# Refining a minibinder against a molluscan profilin-like protein

The target was a profilin-1-like protein from a mollusc, possibly a single domain of it. Its binding site was largely helical, bringing together stretches from both ends of the chain and mixing aromatic side chains with charged ones.

Target sequence: MSAKQTPTWEQYICALLEKGYVTRAAICSIKDGKRWAASPGFDVTAAEVMAIAAGFEDCGAKLREDGLCVGCAQYTLTRVNSTTMVGRSAASGSGCVIYRCCSCFVIGVYEDCACAGGCYNIITRMGDFLRYDGY

The starting minibinder, 72 residues long: PSAKKKKLSKKLAELMELLEKNKNSKFYSVVLYFVLKFSKLAKASDDDDFDFDADFMMSKLDFFMDLMEDKQ

Computed backbone of the complex, before any changes:
């Protein structure tokens, strides 16, 4: 019997959204910033993704100056390390978490600050699985 | 098999049981894929070097267990 096919990128998006902590999600190529999949209406642009990629390389220096833009929303960069970038909007209580796999970013947005921890956990843990699976 | 391998196998079986109860979950396809992948790796681990230890796999499976058991 042939091996089970890998989950589609859309199935990964659906899984990220399931618990309600993450209200918008996308998986994007690190190389060219293209979206492999995204939740409806989450219009993360290639330019935004390439700025995020550069932000991992300069320890967030430029994004702290310019702001972190994800899906046309702007956040204050609050944390960046080798795998994870976090932004917050104090005005709205929303934020984002970006996990760097080997070939893609896993991006999630929460709309309520009470969901920040759940969003962080889901994005980083699912990102770990994608990295393990060769992405 | 080692004690860690036995714990991993038990946790994989528990997660399969949760999957059977939750076939309509949006996590189903993703969790099933990784359960089957980890089961294959655990079966082969005593015969070959393993890139990740059993503790890594256990931690990742704990995450899936929490997702499958936790309701909104």
């Amino acid at each position: 019997m042939s091996a089970k096919q890998t989950p589609t990128w859309e199935q990964y998006i659906c899984a990220l959204l399931e618990k309600g902590y993450v209200t918008r999600a996308a998986i994007c190529s690190i190389k060219d910033g293209k979206r492999w999949a995204a939740s409806p209406g989450f219009d993360v642009t290639a330019a935004e993704v390439m700025a995020i990629a550069a932000g991992f390389e300069d320890c967030g220096a430029k994004l702290r100056e310019d702001g972190l833009c994800v899906g046309c929303a702007q956040y204050t960069l609050t944390r960046v390390n080798s795998t994870t970038m976090v932004g917050r909007s104090a005005a709205s209580g929303s934020g984002c978490v970006i996990y760097r796999c080997c070939s893609c970013f896993v991006i999630g947005v929460y709309e309520d600050c009470a969901c920040a921890g759940g969003c962080y956990n889901i994005i980083t843990r699912m990102g770990d699985f994608l990295r393990y699976d060769g992405y | 098999p080692s004690a860690k391998k036995k714990k991993l196998s038990k946790k994989l079986a528990e997660l399969m049981e949760l999957l059977e109860k939750n076939k309509n979950s949006k996590f189903y396809s993703v969790v099933l894929y990784f359960v089957l992948k980890f089961s294959k790796l655990a079966k082969a681990s005593d015969d070959d070097d393993f890139d990740f230890d059993a503790d890594f796999m256990m931690s990742k499976l704990d995450f899936f267990m929490d997702l499958m058991e936790d309701k909104q």

All structures and binding effects here were computed, and experiments might show otherwise.

In the starting model, the binder met the target with helix 2, the loop before it, and helix 3. Each variant carried one mutation in the binder and was compared with the parent sequence, meaning the best design up to that point.

## 1. Ser29Leu

Ser29Leu sharply diminished predicted binding and was discarded. Ser29, in helix 2, had formed a hydrogen bond with the target's Gln11, whereas the variant could not be placed reliably on the target. Leucine is bulkier and lacks a hydroxyl group, so it probably suited this polar contact poorly.

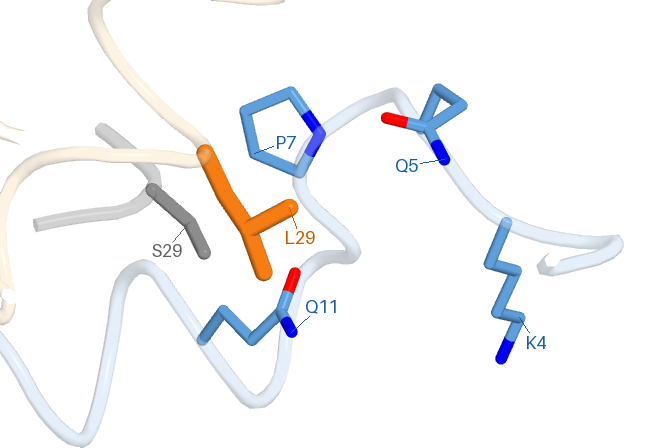
Ser29Leu, with the old side chain in gray, the new one in orange, and target residues Lys4, Gln5, Pro7 and Gln11 in blue. The close-ups each come from a single predicted structure, whose polar contacts are dashed; the text goes by what most predictions agree on, which may be fewer bonds.

## 2. Lys60Gln

With Lys60Gln, predicted affinity rose, and the variant became the parent sequence. Lys60, in helix 3, had formed a salt bridge with the target's Asp128 but also lay near its positively charged Arg125. Glutamine hydrogen-bonded to that arginine and still rested against target Phe129. The binder's Ser59 also gained hydrogen bonds to the arginine, and its Asp70 met target Lys19. Relief of charge repulsion, together with the new bonds, probably outweighed the lost salt bridge.

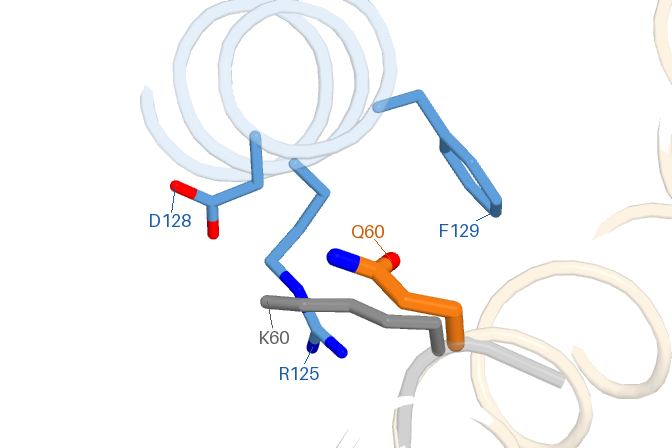
Lys60Gln beside the target's Arg125, Asp128 and Phe129.

## 3. Lys71Asn

Lys71Asn left predicted affinity about the same and was not kept. Lys71, in the binder's C-terminal loop, had no persistent contact with the target. Asparagine formed a hydrogen bond to target Lys19, but such a bond near a chain end may be worth little more than the bonds to water it replaces.

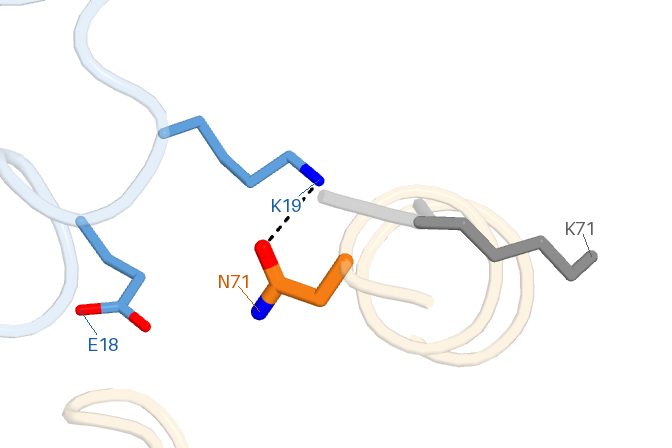
Lys71Asn with the target's Glu18 and Lys19.

## 4. Gln60Glu

Predicted affinity fell steeply with Gln60Glu, so glutamine stayed. It had bonded to target Arg125 and lain against target Phe129, while the glutamate variant yielded no dependable complex. The two side chains are nearly the same shape, which pointed to charge as the cause. With the target's Arg125 and Asp128 both nearby, a charge of either sign probably met a repelling neighbour.

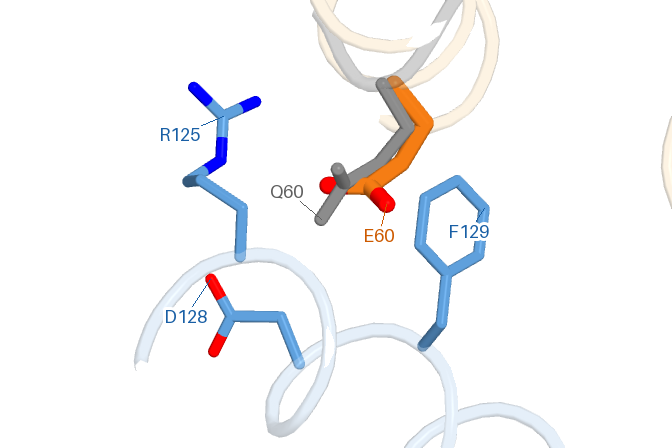
Gln60Glu superimposed on the parent complex, with target residues Arg125, Asp128 and Phe129.

## 5. Lys40Asp

Lys40Asp boosted predicted binding and was carried forward. Lys40, in helix 2, had lacked a steady partner, but aspartate formed a salt bridge with the target's Lys4. The binder's Tyr33 and Leu36 also packed against that lysine, while its Asp70 lost contact with target Lys19. Reversing the charge plausibly helped draw in the target's N-terminal segment.

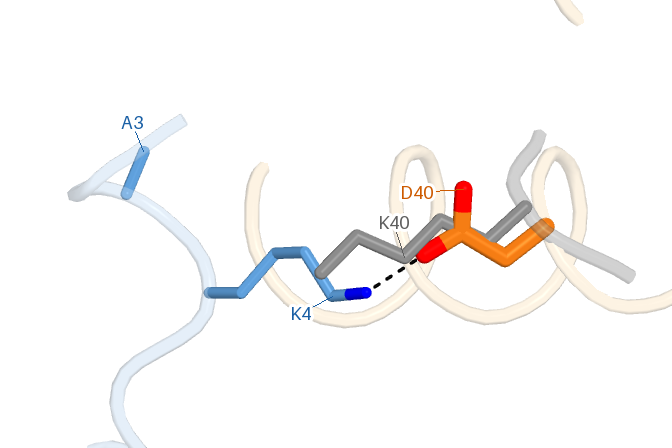
Lys40Asp near the target's Ala3 and Lys4.

## 6. Phe63Glu

Phe63Glu caused a large fall in predicted affinity and was rejected. From helix 3, Phe63 had nestled against the target's Asn121, Ile122, Arg125 and Phe129. No convincing bound arrangement emerged with glutamate, probably because it removed a broad nonpolar surface and put a charge where shedding water would be costly.

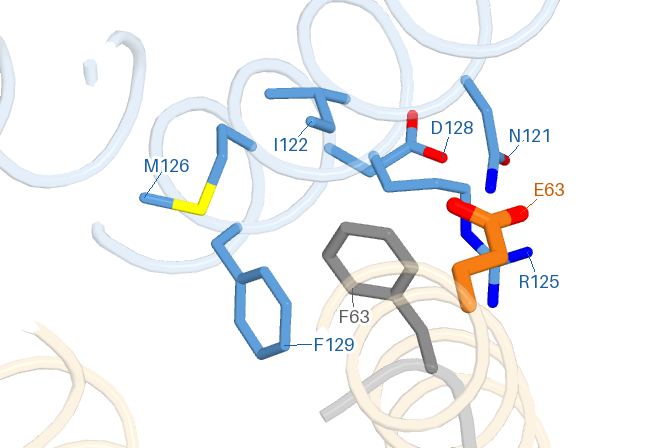
Phe63Glu overlaid on the parent complex, among target residues including Ile122, Arg125, Met126 and Phe129.

## 7. Ser25Thr

Ser25Thr greatly diminished predicted binding, and serine was retained. Ser25, in the loop before helix 2, had only grazed the target's Glu18, and the variant's position on the target was uncertain. So light a contact did not explain the loss, although threonine's branched side chain may have disturbed the shape of the loop.

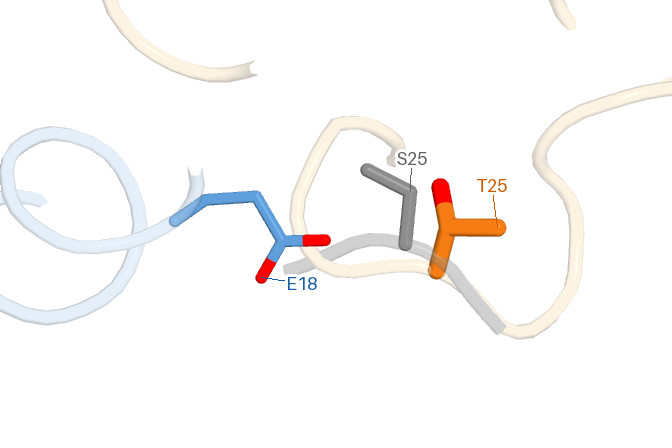
Ser25Thr laid over the parent complex, beside target Glu18.

## 8. Leu41Val

With Leu41Val, predicted affinity fell sharply, leaving the parent sequence unchanged. Leu41, in helix 2, had leaned on the target's Tyr132, and the valine variant found no well-defined binding mode. Valine is also hydrophobic, but it is shorter and less favorable in a helix, and either difference could have mattered.

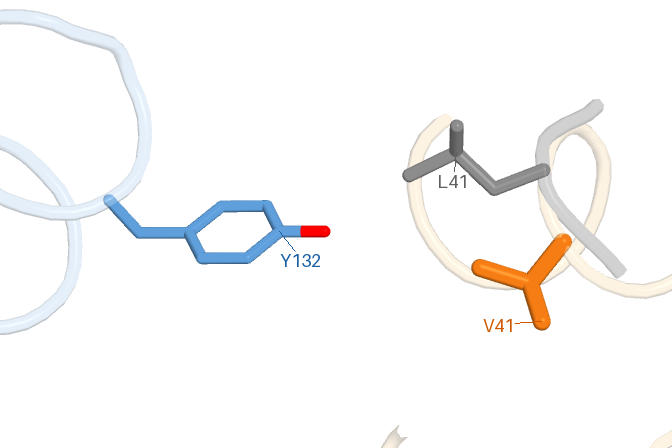
Leu41Val superimposed on the parent complex, next to target Tyr132.

## 9. Phe27Ala

Predicted affinity rose with Phe27Ala, which joined the parent sequence. Phe27, early in helix 2, had touched the target's Ala15, Glu18 and Lys19, and alanine kept all but the lysine. The binder's Ser29, Val30 and Tyr33 gained packing against target Gln11, Ala15 and Phe129, respectively. Meanwhile, binder Tyr33 left target Gln5, and binder Phe34 left target Tyr12 and Asp133. Removing the ring apparently let the helix settle into a better fit.

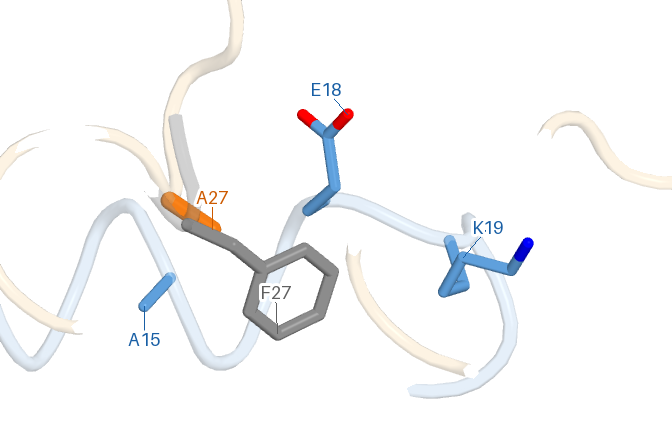
Phe27Ala facing the target's Ala15, Glu18 and Lys19.

## 10. Lys26Arg

Lys26Arg made no appreciable difference to predicted binding and was set aside. The loop residue Lys26 already lay against the target's Cys14 and Glu18, with its backbone hydrogen-bonded to the latter. Arginine preserved these contacts and added a salt bridge to that glutamate. It also touched target Leu17 and bonded to its backbone. The cost of immobilizing and dehydrating a long, charged side chain may have offset these additions.

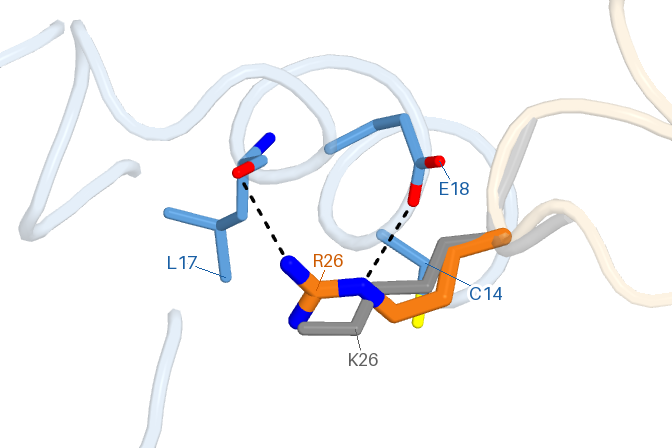
Lys26Arg with target residues Cys14, Leu17 and Glu18.

## 11. Tyr33Phe

Predicted affinity held roughly steady with Tyr33Phe, so tyrosine remained. In helix 2, Tyr33 had contacted the target's Thr6, Pro7, Phe129 and Asp133, hydrogen-bonding to the last. Phenylalanine lost that bond but kept the packing and extended it to target Lys4 and Gln5. Either the hydroxyl contributed little or the wider packing compensated for its loss.

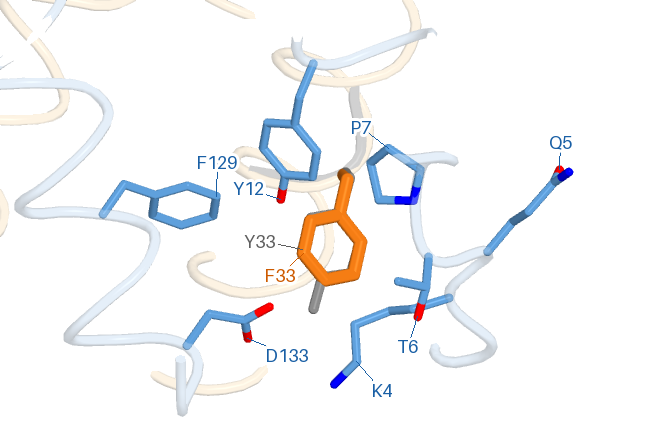
Tyr33Phe among target residues including Thr6, Pro7, Phe129 and Asp133.

## 12. Ser25Asn

Ser25Asn diminished predicted binding and was dropped. Ser25 by then formed a hydrogen bond with target Glu18, as did asparagine. However, the binder's neighbouring Lys26 lost its hold on target Cys14 and Glu18, including its backbone hydrogen bond. Binder Ala27 and Tyr28 met those two residues instead, and the backbone of binder Ser59 bonded to target Arg125. As with threonine, a larger side chain seemed to unsettle the loop.

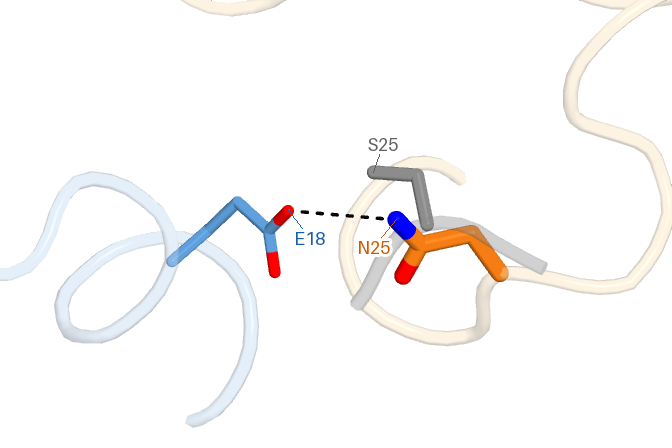
Ser25Asn beside the target's Glu18.

## 13. Phe52Tyr

Phe52Tyr brought a steep fall in predicted affinity and was not adopted. Phe52, in helix 3, had made no lasting contact with the target, yet the variant gave no trustworthy bound structure. The interface contacts offered no explanation, though the added hydroxyl might have disrupted the binder's own packing.

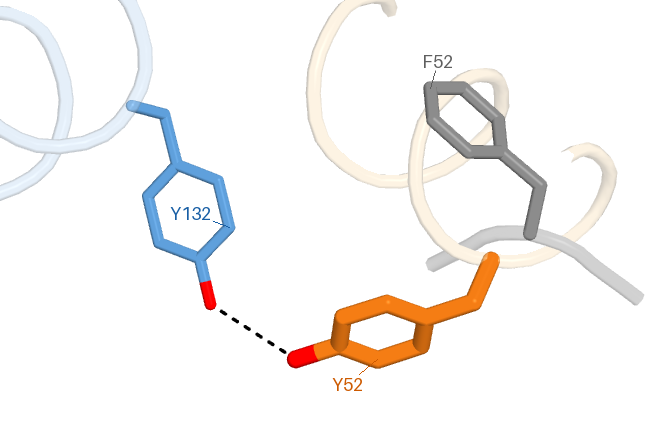
Phe52Tyr shown with target Tyr132.

## 14. Glu69Ala

Glu69Ala strongly diminished predicted binding, and glutamate stayed. Glu69, in the loop after helix 3, had no regular partner on the target in the parent complex. With alanine, the binder's placement became unreliable, for reasons the contacts did not reveal.

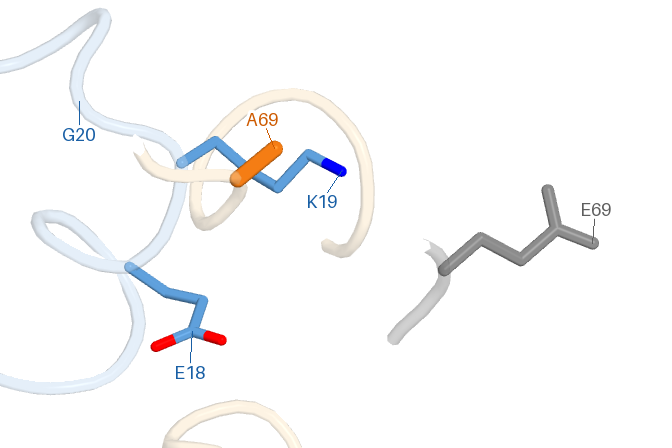
Glu69Ala overlaid on the parent complex, with target residues Glu18, Lys19 and Gly20.

## 15. Phe34Ala

Phe34Ala boosted predicted binding and gave a new parent sequence. By this stage Phe34, in helix 2, packed only against the target's Phe129, and alanine maintained that contact. In helix 3, the binder's Asp53 gained a hydrogen bond to target Tyr132, and the backbone of its Ser59 gained one to target Arg125. The smaller side chain may have allowed the neighbouring helix to approach more closely.

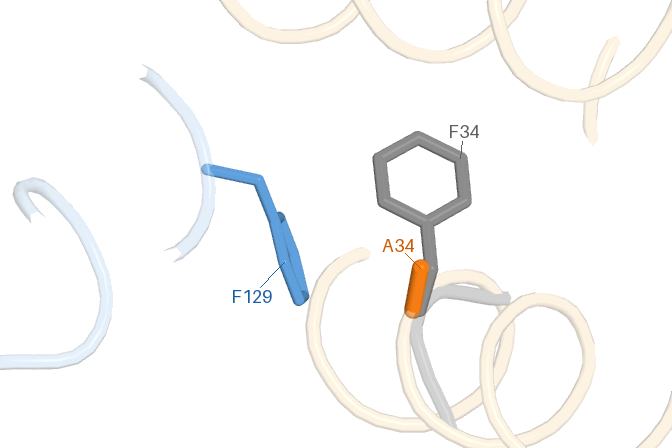
Phe34Ala opposite the target's Phe129.

## 16. Ala27Val

With Ala27Val, predicted affinity was essentially unchanged, and alanine was kept. Both side chains touched the target's Ala15 and Glu18. With valine, binder Ser25 and Lys26 lost their hydrogen bonds to that glutamate, and the lysine also parted from target Cys14. The position evidently tolerated a modest increase in size, despite some adjustment of the adjacent loop.

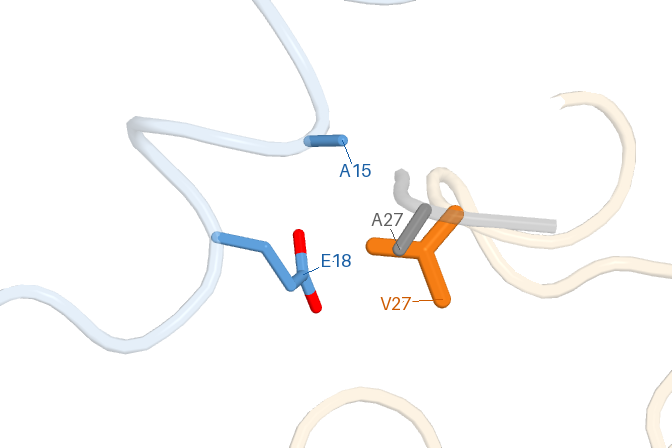
Ala27Val with the target's Ala15 and Glu18.

## 17. Lys71Asn

Lys71Asn, tried in the updated parent sequence, again left predicted affinity about level and was not retained. This time Lys71 already formed a hydrogen bond to the backbone of target Lys19. Asparagine bonded to the same residue, probably exchanging one polar contact for another of similar value.

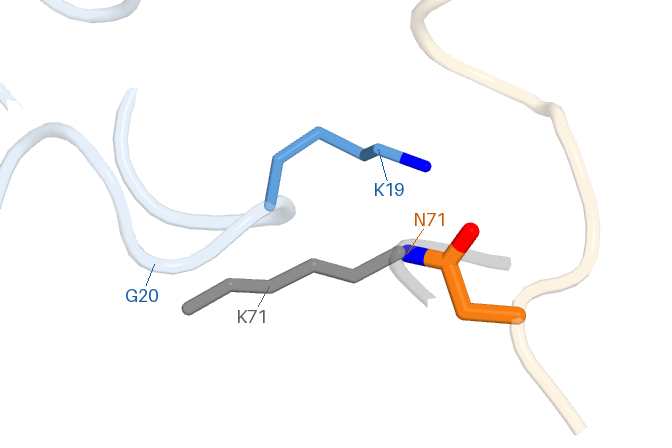
Lys71Asn near the target's Lys19 and Gly20.

## The resulting design

The best design combined Phe27Ala, Phe34Ala, Lys40Asp and Lys60Gln. Its predicted binding was far better than that of the starting minibinder, and its interface was modelled with confidence.

Final sequence: PSAKKKKLSKKLAELMELLEKNKNSKAYSVVLYAVLKFSDLAKASDDDDFDFDADFMMSQLDFFMDLMEDKQ

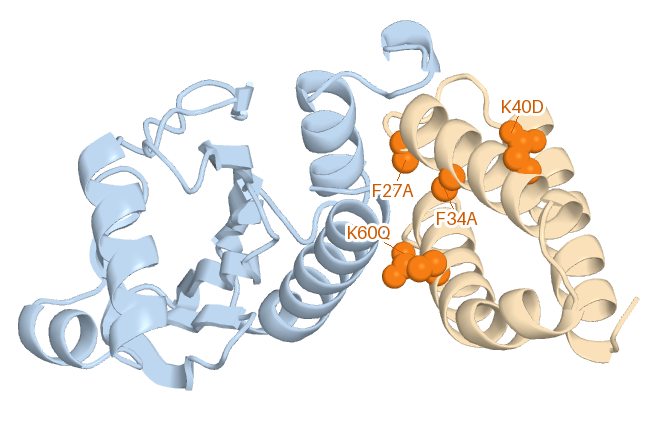
The whole final complex, with the target in pale blue, the binder in pale orange, and side chains that differ from the start as orange spheres.

## What the predictions favored for this target

The predictions favored a hydrophobic centre. Binder Val30 lay against target Pro7, Tyr12, Ala15 and Met126, while binder Phe38, Leu41, Phe56, Phe63 and Phe64 together covered target Ile122, Met126, Phe129 and Tyr132. Either tyrosine or phenylalanine served at binder position 33. Bulk did not always help: alanine was preferred to phenylalanine at binder positions 27 and 34, with valine also acceptable at 27.

Polar contacts surrounded this centre. The binder's Ser25 and Lys26 engaged target Glu18, its Ser29 bonded to target Gln11, and its Lys37 paired with target Asp133. At binder position 60, near the target's oppositely charged Arg125 and Asp128, neutral glutamine did better than lysine or glutamate. Aspartate was favored over lysine at binder position 40, although its salt bridge to target Lys4 did not persist in the final model.

The binder changes to avoid, according to the predictions, were enlarging Ser25, replacing Ser29 with leucine, shortening Leu41 to valine, and placing glutamate at 60 or 63. They also favored keeping the binder's Phe52 and Glu69, where mutation sharply diminished predicted binding even though neither had a steady target contact at the time.